The target is a peptidase MA-like domain-containing protein from Clostridiaceae.

Target sequence: MKTIEKYSCLLLLFLILFYGITKNEKQTTLQKLLAYDDINHWNIIEGVHSNVYYQKEKEYAKLIQRQADTYYMMIVKDFKWNKTQKIDFVLFETKETFSSSLLYEEEIPMGVYYNGVIAILSPNLWEEKKEDWQIKEEFLEKGPVVHEMIHFVVDDKTKGKCEQFLSEGIALYYEQKYTNFLWDIKENEKRINITKKQLKENFNQLDSSLAYWKSYEWVKKFVECYGEDVLQEALKQKGEKHY

Starting minibinder sequence: MDYEKKVGDRTYDTFFYWDEDGLVVVKIFLVDDDGEEIQLFRLTIEVSVADLLPTVKKLFLDKVAEVE

This is the structural model for those sequences.
Amino acid sequence: MKTIEKYSCLLLLFLILFYGITKNEKQTTLQKLLAYDDINHWNIIEGVHSNVYYQKEKEYAKLIQRQADTYYMMIVKDFKWNKTQKIDFVLFETKETFSSSLLYEEEIPMGVYYNGVIAILSPNLWEEKKEDWQIKEEFLEKGPVVHEMIHFVVDDKTKGKCEQFLSEGIALYYEQKYTNFLWDIKENEKRINITKKQLKENFNQLDSSLAYWKSYEWVKKFVECYGEDVLQEALKQKGEKHY
Amino acid sequence: MDYEKKVGDRTYDTFFYWDEDGLVVVKIFLVDDDGEEIQLFRLTIEVSVADLLPTVKKLFLDKVAEVE
């Protein structure tokens, strides 16, 4: 093979591989979630700071989009988060598709952050026998959107290196700061002593409500002692660590 | 909060958000027959987190009553 023909073939092969790689960069967690349920066409509502993918429930998709845009700037300011990428939400309209797509085996949450995407279970499925206006009001007061957006920002800022207890504690702390909502537990449960080591190492073996509350307490005490700026710097340092 | 109010054949809704200065922008819309939102009001208010939802709800209903 002539030298010029050899370099032309190598350049063409490189361009083909580069083109294929750039095409495949769009196969993300989002694309995988949308592919699990192809019974219905996926629609999108585009907000200033959010994209909400939904099948039929446009009104709840709009509720998600607007709540995300409502609270976005508070999160950006506190976390000093300077990305311009919109946050992707997927509204799951059945428990079955939520469970199979996200591999949940037991209790299905109202929402979850998963690897760059926020999954929301349809508010119709949270509690039964409520009127539409009651569901919407509960969504605005107690819904998962702000909580999961904080997980998104923490995950991005720490490059996936934030411990589970700390991420949950931060999400609960800032969710309360922005919305005044806090998941409570019984007073006798608040007196149970759980160490940071137990939260860090045994989070999933603890009672869920207790683990979440104690993580919140740890973050709250940290902020009371050192301030939010110290917490935010600690998150930044977790993301900057090299091996 | 997204509140909707129907008065006769007219539908109103609202959208609000925290701006970069820590104030709340409240937009109030008339929704036409095609579902397009026509902005009637754009207001900026100072409100606490705890008071946000009840304040926006009251403001929305007051402004709808004002144009009706």

All structures and binding effects described here are computed predictions, and experiments might show something different.

## Mutant 1

The binder's first helix takes two substitutions, Ala50 to Gly and Lys57 to Arg. Ala50 rests against target Asn180, while Lys57 only grazes target Glu137. The pair is expected to help and is carried forward. Gly50 makes a backbone hydrogen bond to Asn180, perhaps because losing the methyl group allows a closer approach, and Arg57 remains marginal. Binder Val49 gains packing on target Met74, although binder Asp2 now lies near the like-charged Glu137.

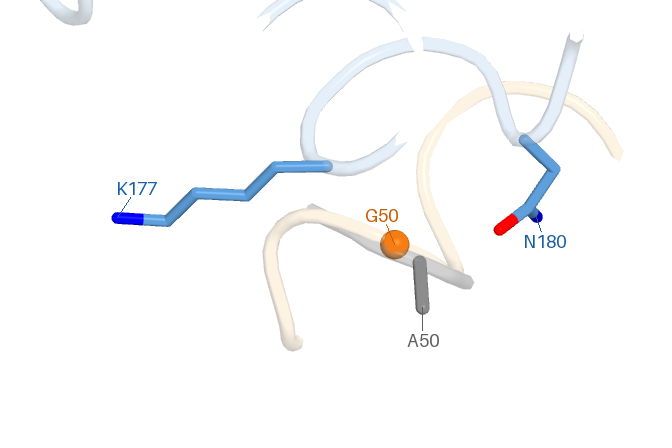
Ala50 to Gly near target Lys177 and Asn180, with the old side chain in gray, the new residue in orange and target residues in blue. Dashes in these pictures mark polar contacts in a single prediction; the text counts only contacts that most of the models share.

## Mutant 2

Tyr17 to Pro and Trp18 to Phe alter the binder's second strand. Tyr17 lies against target Thr70, and Trp18 bonds backbone to backbone with Thr70 while covering target Tyr71 and Met74. This is expected to hurt greatly. Pro17 makes only slight contact, Phe18 no longer packs on Tyr71, and binder Phe16 loses its backbone hydrogen bond to Thr70. Proline may distort the strand, and the smaller ring may cover too little surface.

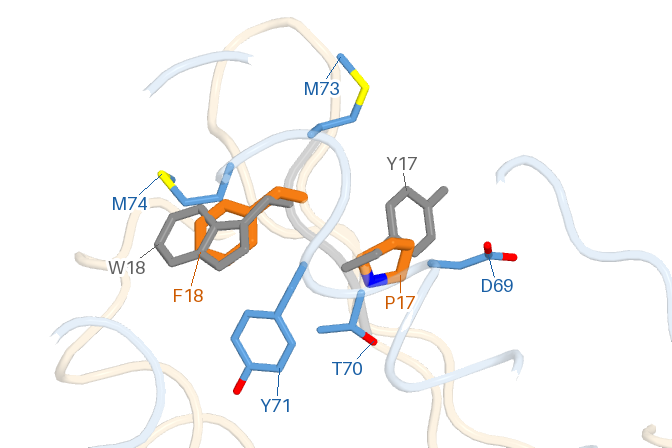
Tyr17 to Pro and Trp18 to Phe beside target Thr70, Tyr71 and Met74.

## Mutant 3

This mutant combines Phe16 to Trp with Phe29 to Met. Binder Phe16 packs against target Thr70 and hydrogen-bonds to it through the backbone, whereas Phe29, in the third strand, brushes target Arg66. The changes are expected to hurt badly. No reliable binding arrangement emerges, so contacts cannot explain the result, though tryptophan may be too bulky here.

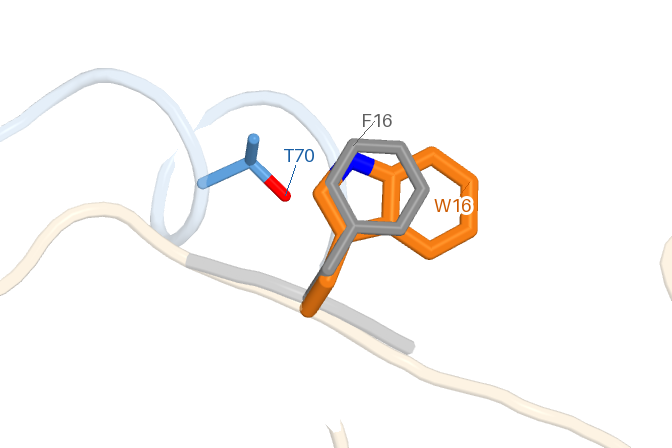
Phe16 to Trp beside target Thr70.

## Mutant 4

Asp19 to Phe changes a binder residue that scarcely reaches target Met73. Glu37 to Asp shortens the fourth-strand side chain that forms salt bridges with target Lys62 and Arg66. Together they are expected to hurt severely. The binder's placement becomes uncertain. Aspartate keeps the charge but may lack the reach.

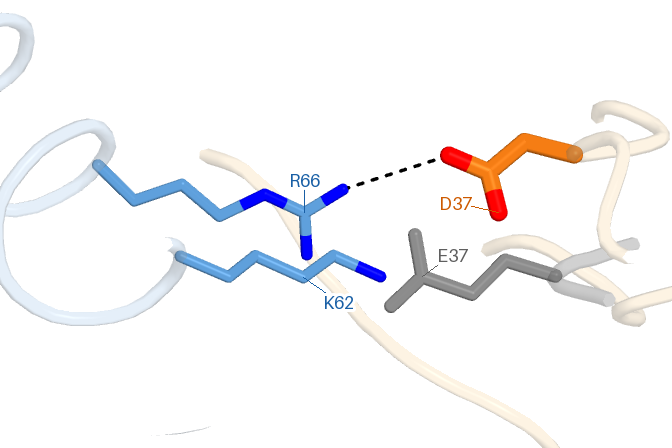
Glu37 to Asp near target Lys62 and Arg66.

## Mutant 5

Leu53 to Ala and Arg57 to His both fall in the binder's helix. Leu53 lightly touches target Tyr71 and Leu140, and Arg57 grazes target Glu137. The combination is expected to hurt a great deal. The model finds no convincing pose, and such faint original contacts do not account for the loss.

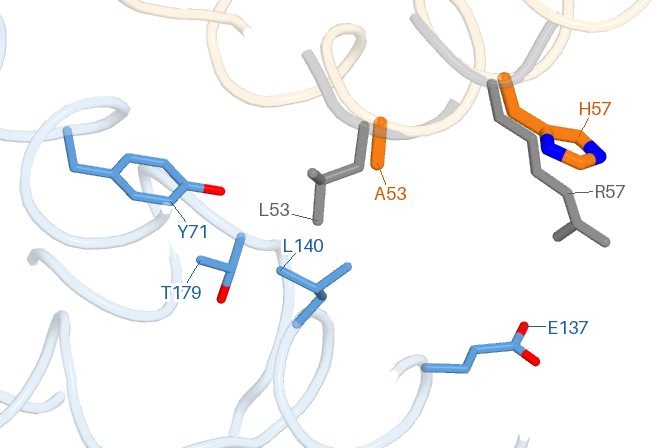
Leu53 to Ala and Arg57 to His, overlaid on the earlier pose near target Tyr71, Glu137 and Leu140.

## Mutant 6

Tyr17 to Thr removes the binder ring lying on target Thr70, and Glu37 to Trp replaces the partner of target Lys62 and Arg66. These substitutions are expected to hurt heavily. The complex cannot be modelled with confidence, possibly because aromatic packing and charge pairing are given up together.

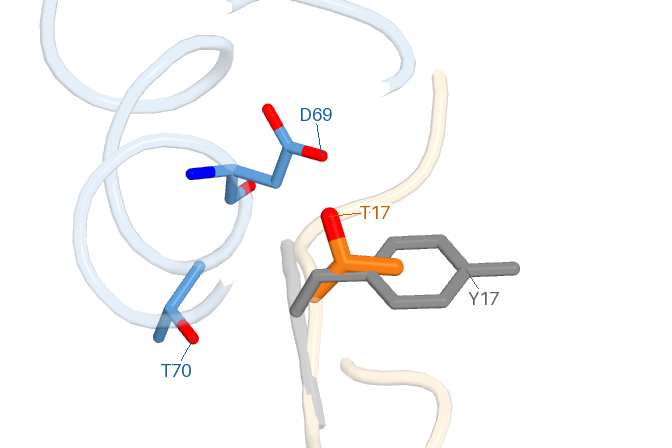
Tyr17 to Thr, overlaid on the earlier pose beside target Asp69 and Thr70.

## Mutant 7

The substitutions are Glu20 to Arg, in a binder loop resting on target Met73, and Glu37 to Tyr, opposite target Lys62 and Arg66. They are expected to hurt greatly, leaving no dependable pose. Tyrosine cannot form glutamate's salt bridges, although the charge reversal in the loop could also contribute.

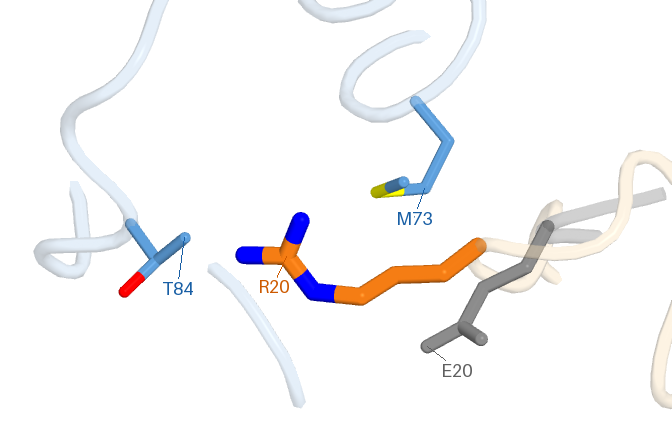
Glu20 to Arg near target Met73 and Thr84.

## Mutant 8

Asp2 to Asn and Glu37 to Gln each neutralize a binder acid. Asp2, in the first strand, sits near the like-charged target Glu137, while Glu37 pairs with target Lys62 and Arg66. On balance, the mutant is expected to hurt. Asn2 removes the repulsion, and binder Arg57 gains a salt bridge with Glu137, but Gln37 offers only a hydrogen bond to Arg66. The lost charge at position 37 probably outweighs the gains.

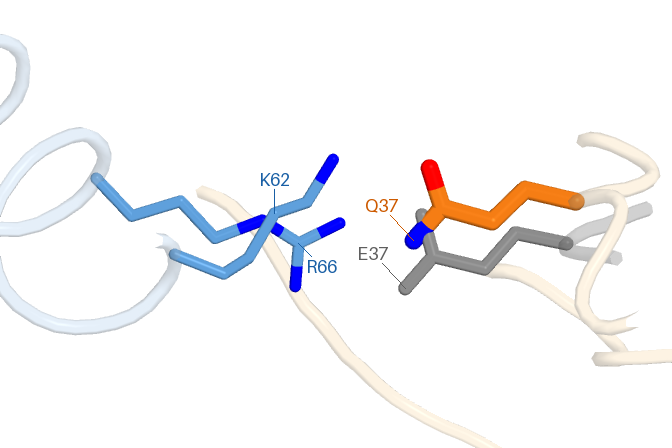
Glu37 to Gln near target Lys62 and Arg66.

## Mutant 9

Phe15 to Leu replaces a second-strand binder ring packed against target Arg66 and Asp69. It comes with Leu53 to Phe, at the edge of target Tyr71 and Leu140. The pair is expected to hurt substantially. Phe53 packs on Leu140, but Leu15 retains only Arg66. Despite new polar contacts elsewhere, binder Glu37 loses target Lys62 and binder Val49 loses target Met74, suggesting an unfavorable shift in fit.

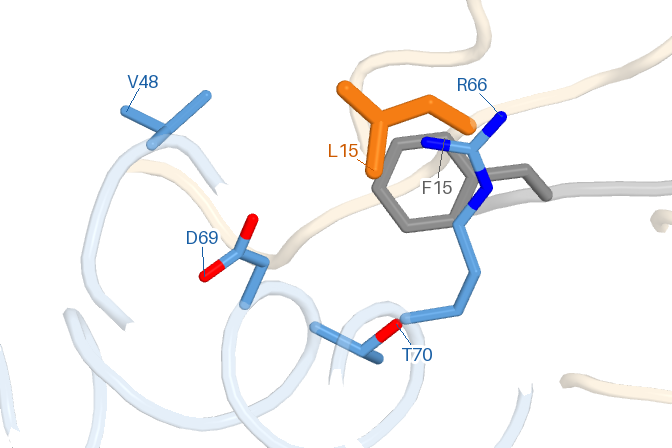
Phe15 to Leu near target Arg66, Asp69 and Thr70.

## Mutant 10

Trp18 to Gln removes the binder ring covering target Tyr71 and Met74, and Glu37 to Gln neutralizes the partner of target Lys62 and Arg66. This mutant is expected to hurt severely, and its pose is unresolved. Since mutant 8 also carries Gln37 yet keeps a pose, losing tryptophan's broad nonpolar face probably adds to the damage.

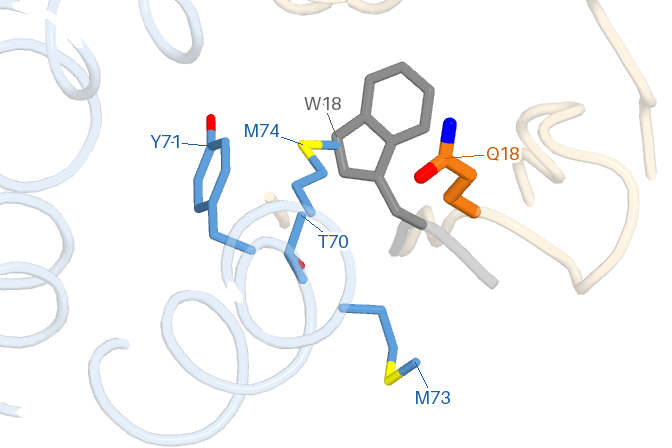
Trp18 to Gln beside target Thr70, Tyr71 and Met74.

## Mutant 11

Phe15 to Ile and Trp18 to Lys replace the binder rings lying on target Arg66 and Asp69, and on Tyr71 and Met74, respectively. Making both changes is expected to hurt badly. No credible placement is found. Neither replacement offers a flat face, and lysine would bring charge to a largely nonpolar patch.

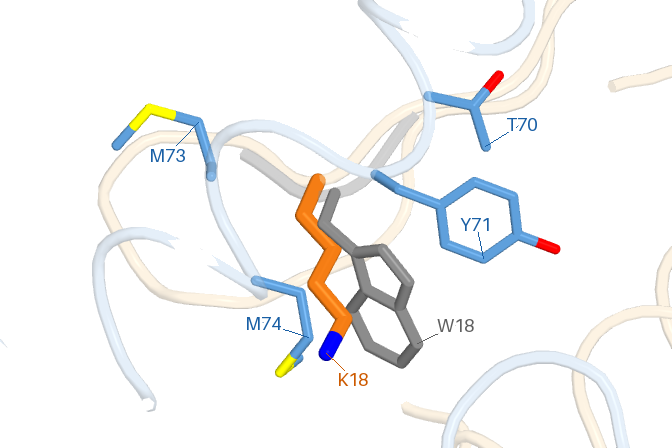
Trp18 to Lys, overlaid on the earlier pose beside target Thr70, Tyr71 and Met74.

## Mutant 12

Phe16 to Tyr adds a hydroxyl to a binder ring on target Thr70, and Gly50 to Asp adds a side chain where the backbone bonds to target Asn180. They are expected to hurt greatly. Tyr16 keeps its contacts and Asp50 still hydrogen-bonds to Asn180, but the backbone bond there is gone, and binder Val49 trades target Met74 and Lys177 for Thr179. Aspartate may displace the helix, although an effect of Tyr16 cannot be excluded.

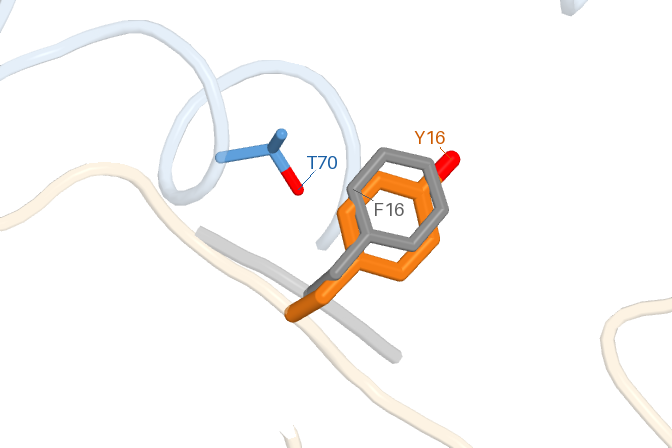
Phe16 to Tyr beside target Thr70.

## Mutant 13

Asp2 to Gly removes the binder acid near target Glu137, and Glu36 to Asn changes a fourth-strand residue with no stable target contact. These substitutions are expected to help, and the mutant becomes the best design so far. Gly2 grazes target Leu140, while Asn36 still has no steady partner. Binder Tyr3 now packs on Glu137 and hydrogen-bonds to target Glu141, and binder Phe16 gains Leu140. Relieving repulsion may let the first strand settle closer, though neither substitution is tested alone.

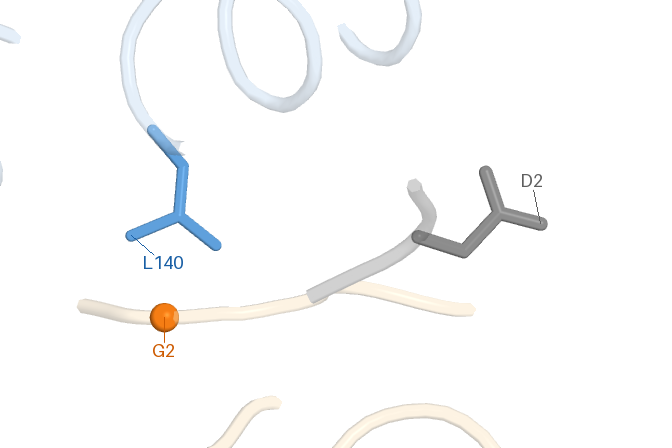
Asp2 to Gly near target Leu140, with the old binder overlaid on the new pose.

## Mutant 14

Met1 to Arg alters the binder's N-terminus, which loosely touches target Lys62, Leu63, Arg66 and Lys136. Phe29 to Tyr alters a ring that brushes Arg66. The result is expected to hurt considerably. Tyr29 stays peripheral, while Arg1 forms a salt bridge with target Glu59 but approaches the like-charged Lys136. Binder Tyr3 loses its bond to target Glu141 and binder Phe16 loses target Leu140, so the arginine may pull this region out of position.

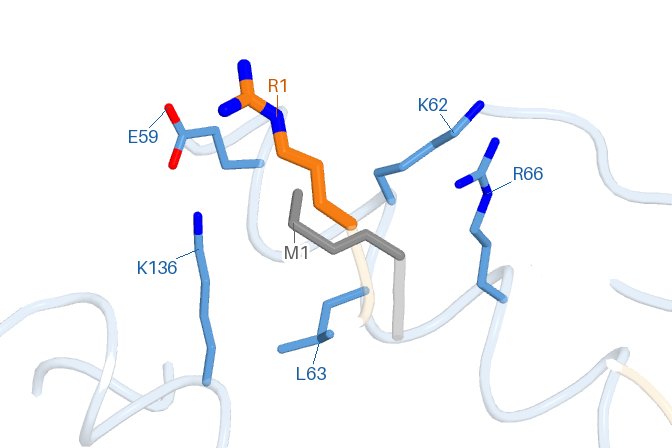
Met1 to Arg near target Glu59, Lys62, Arg66 and Lys136.

## Mutant 15

Tyr17 to Phe trims the hydroxyl from a binder ring on target Thr70, and Gly50 to Asp changes the residue whose backbone bonds to target Asn180. The pair is expected to hurt greatly. Phe17 preserves the packing, but Asp50 hardly contacts Asn180, and binder Tyr3 and Phe16 lose their recently gained contacts. Asp50 is shared with mutant 12, making it the likelier cause.

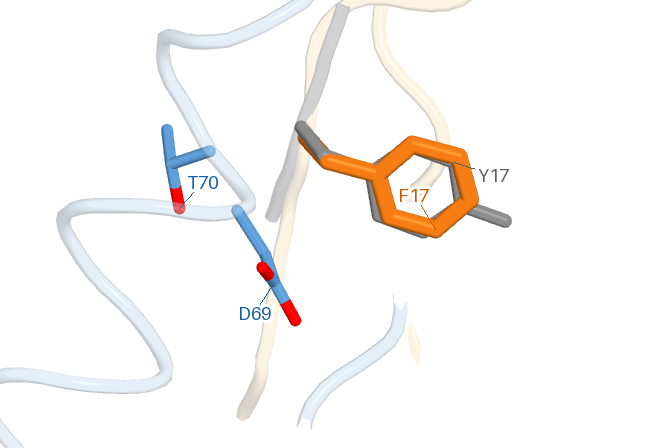
Tyr17 to Phe beside target Asp69 and Thr70.

## The best design

Mutant 13 is the best design overall, carrying Asp2 to Gly, Glu36 to Asn, Ala50 to Gly and Lys57 to Arg. Together these are expected to help binding greatly relative to the start, and the interface is modelled with confidence.

Final sequence: MGYEKKVGDRTYDTFFYWDEDGLVVVKIFLVDDDGNEIQLFRLTIEVSVGDLLPTVRKLFLDKVAEVE

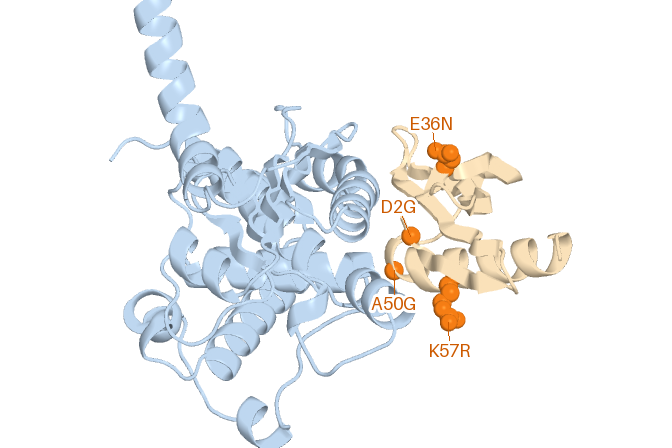
The final complex, with the target in pale blue, the binder in pale orange and the changed side chains as orange spheres.

## What the predictions favor

The predictions favor an aromatic binder strand along the target helix around Thr70. Phe15 packs on target Arg66 and Asp69, Phe16 on Thr70 and Leu140, Tyr17 on Thr70, and Trp18 on Tyr71 and Met74, with backbone hydrogen bonds from positions 16 and 18 to Thr70. Binder position 37 favors glutamate, whose length and charge suit target Lys62 and Arg66.

In the binder's helix, nonpolar Val49, Leu52 and Leu53 cover target Tyr71, Met74 and Lys177 to Thr179, Gly50 bonds to Asn180, and Arg57 pairs with Glu137. Near the N-terminus, a small neutral residue at position 2 accompanies Tyr3's contacts with target Glu137, Leu140 and Glu141.

The predictions disfavor replacing the strand's rings with proline, aliphatic or polar residues, shortening or neutralizing Glu37, and placing aspartate at positions 2 or 50 or arginine at position 1. Because every mutant carries two substitutions, these individual preferences remain inferences.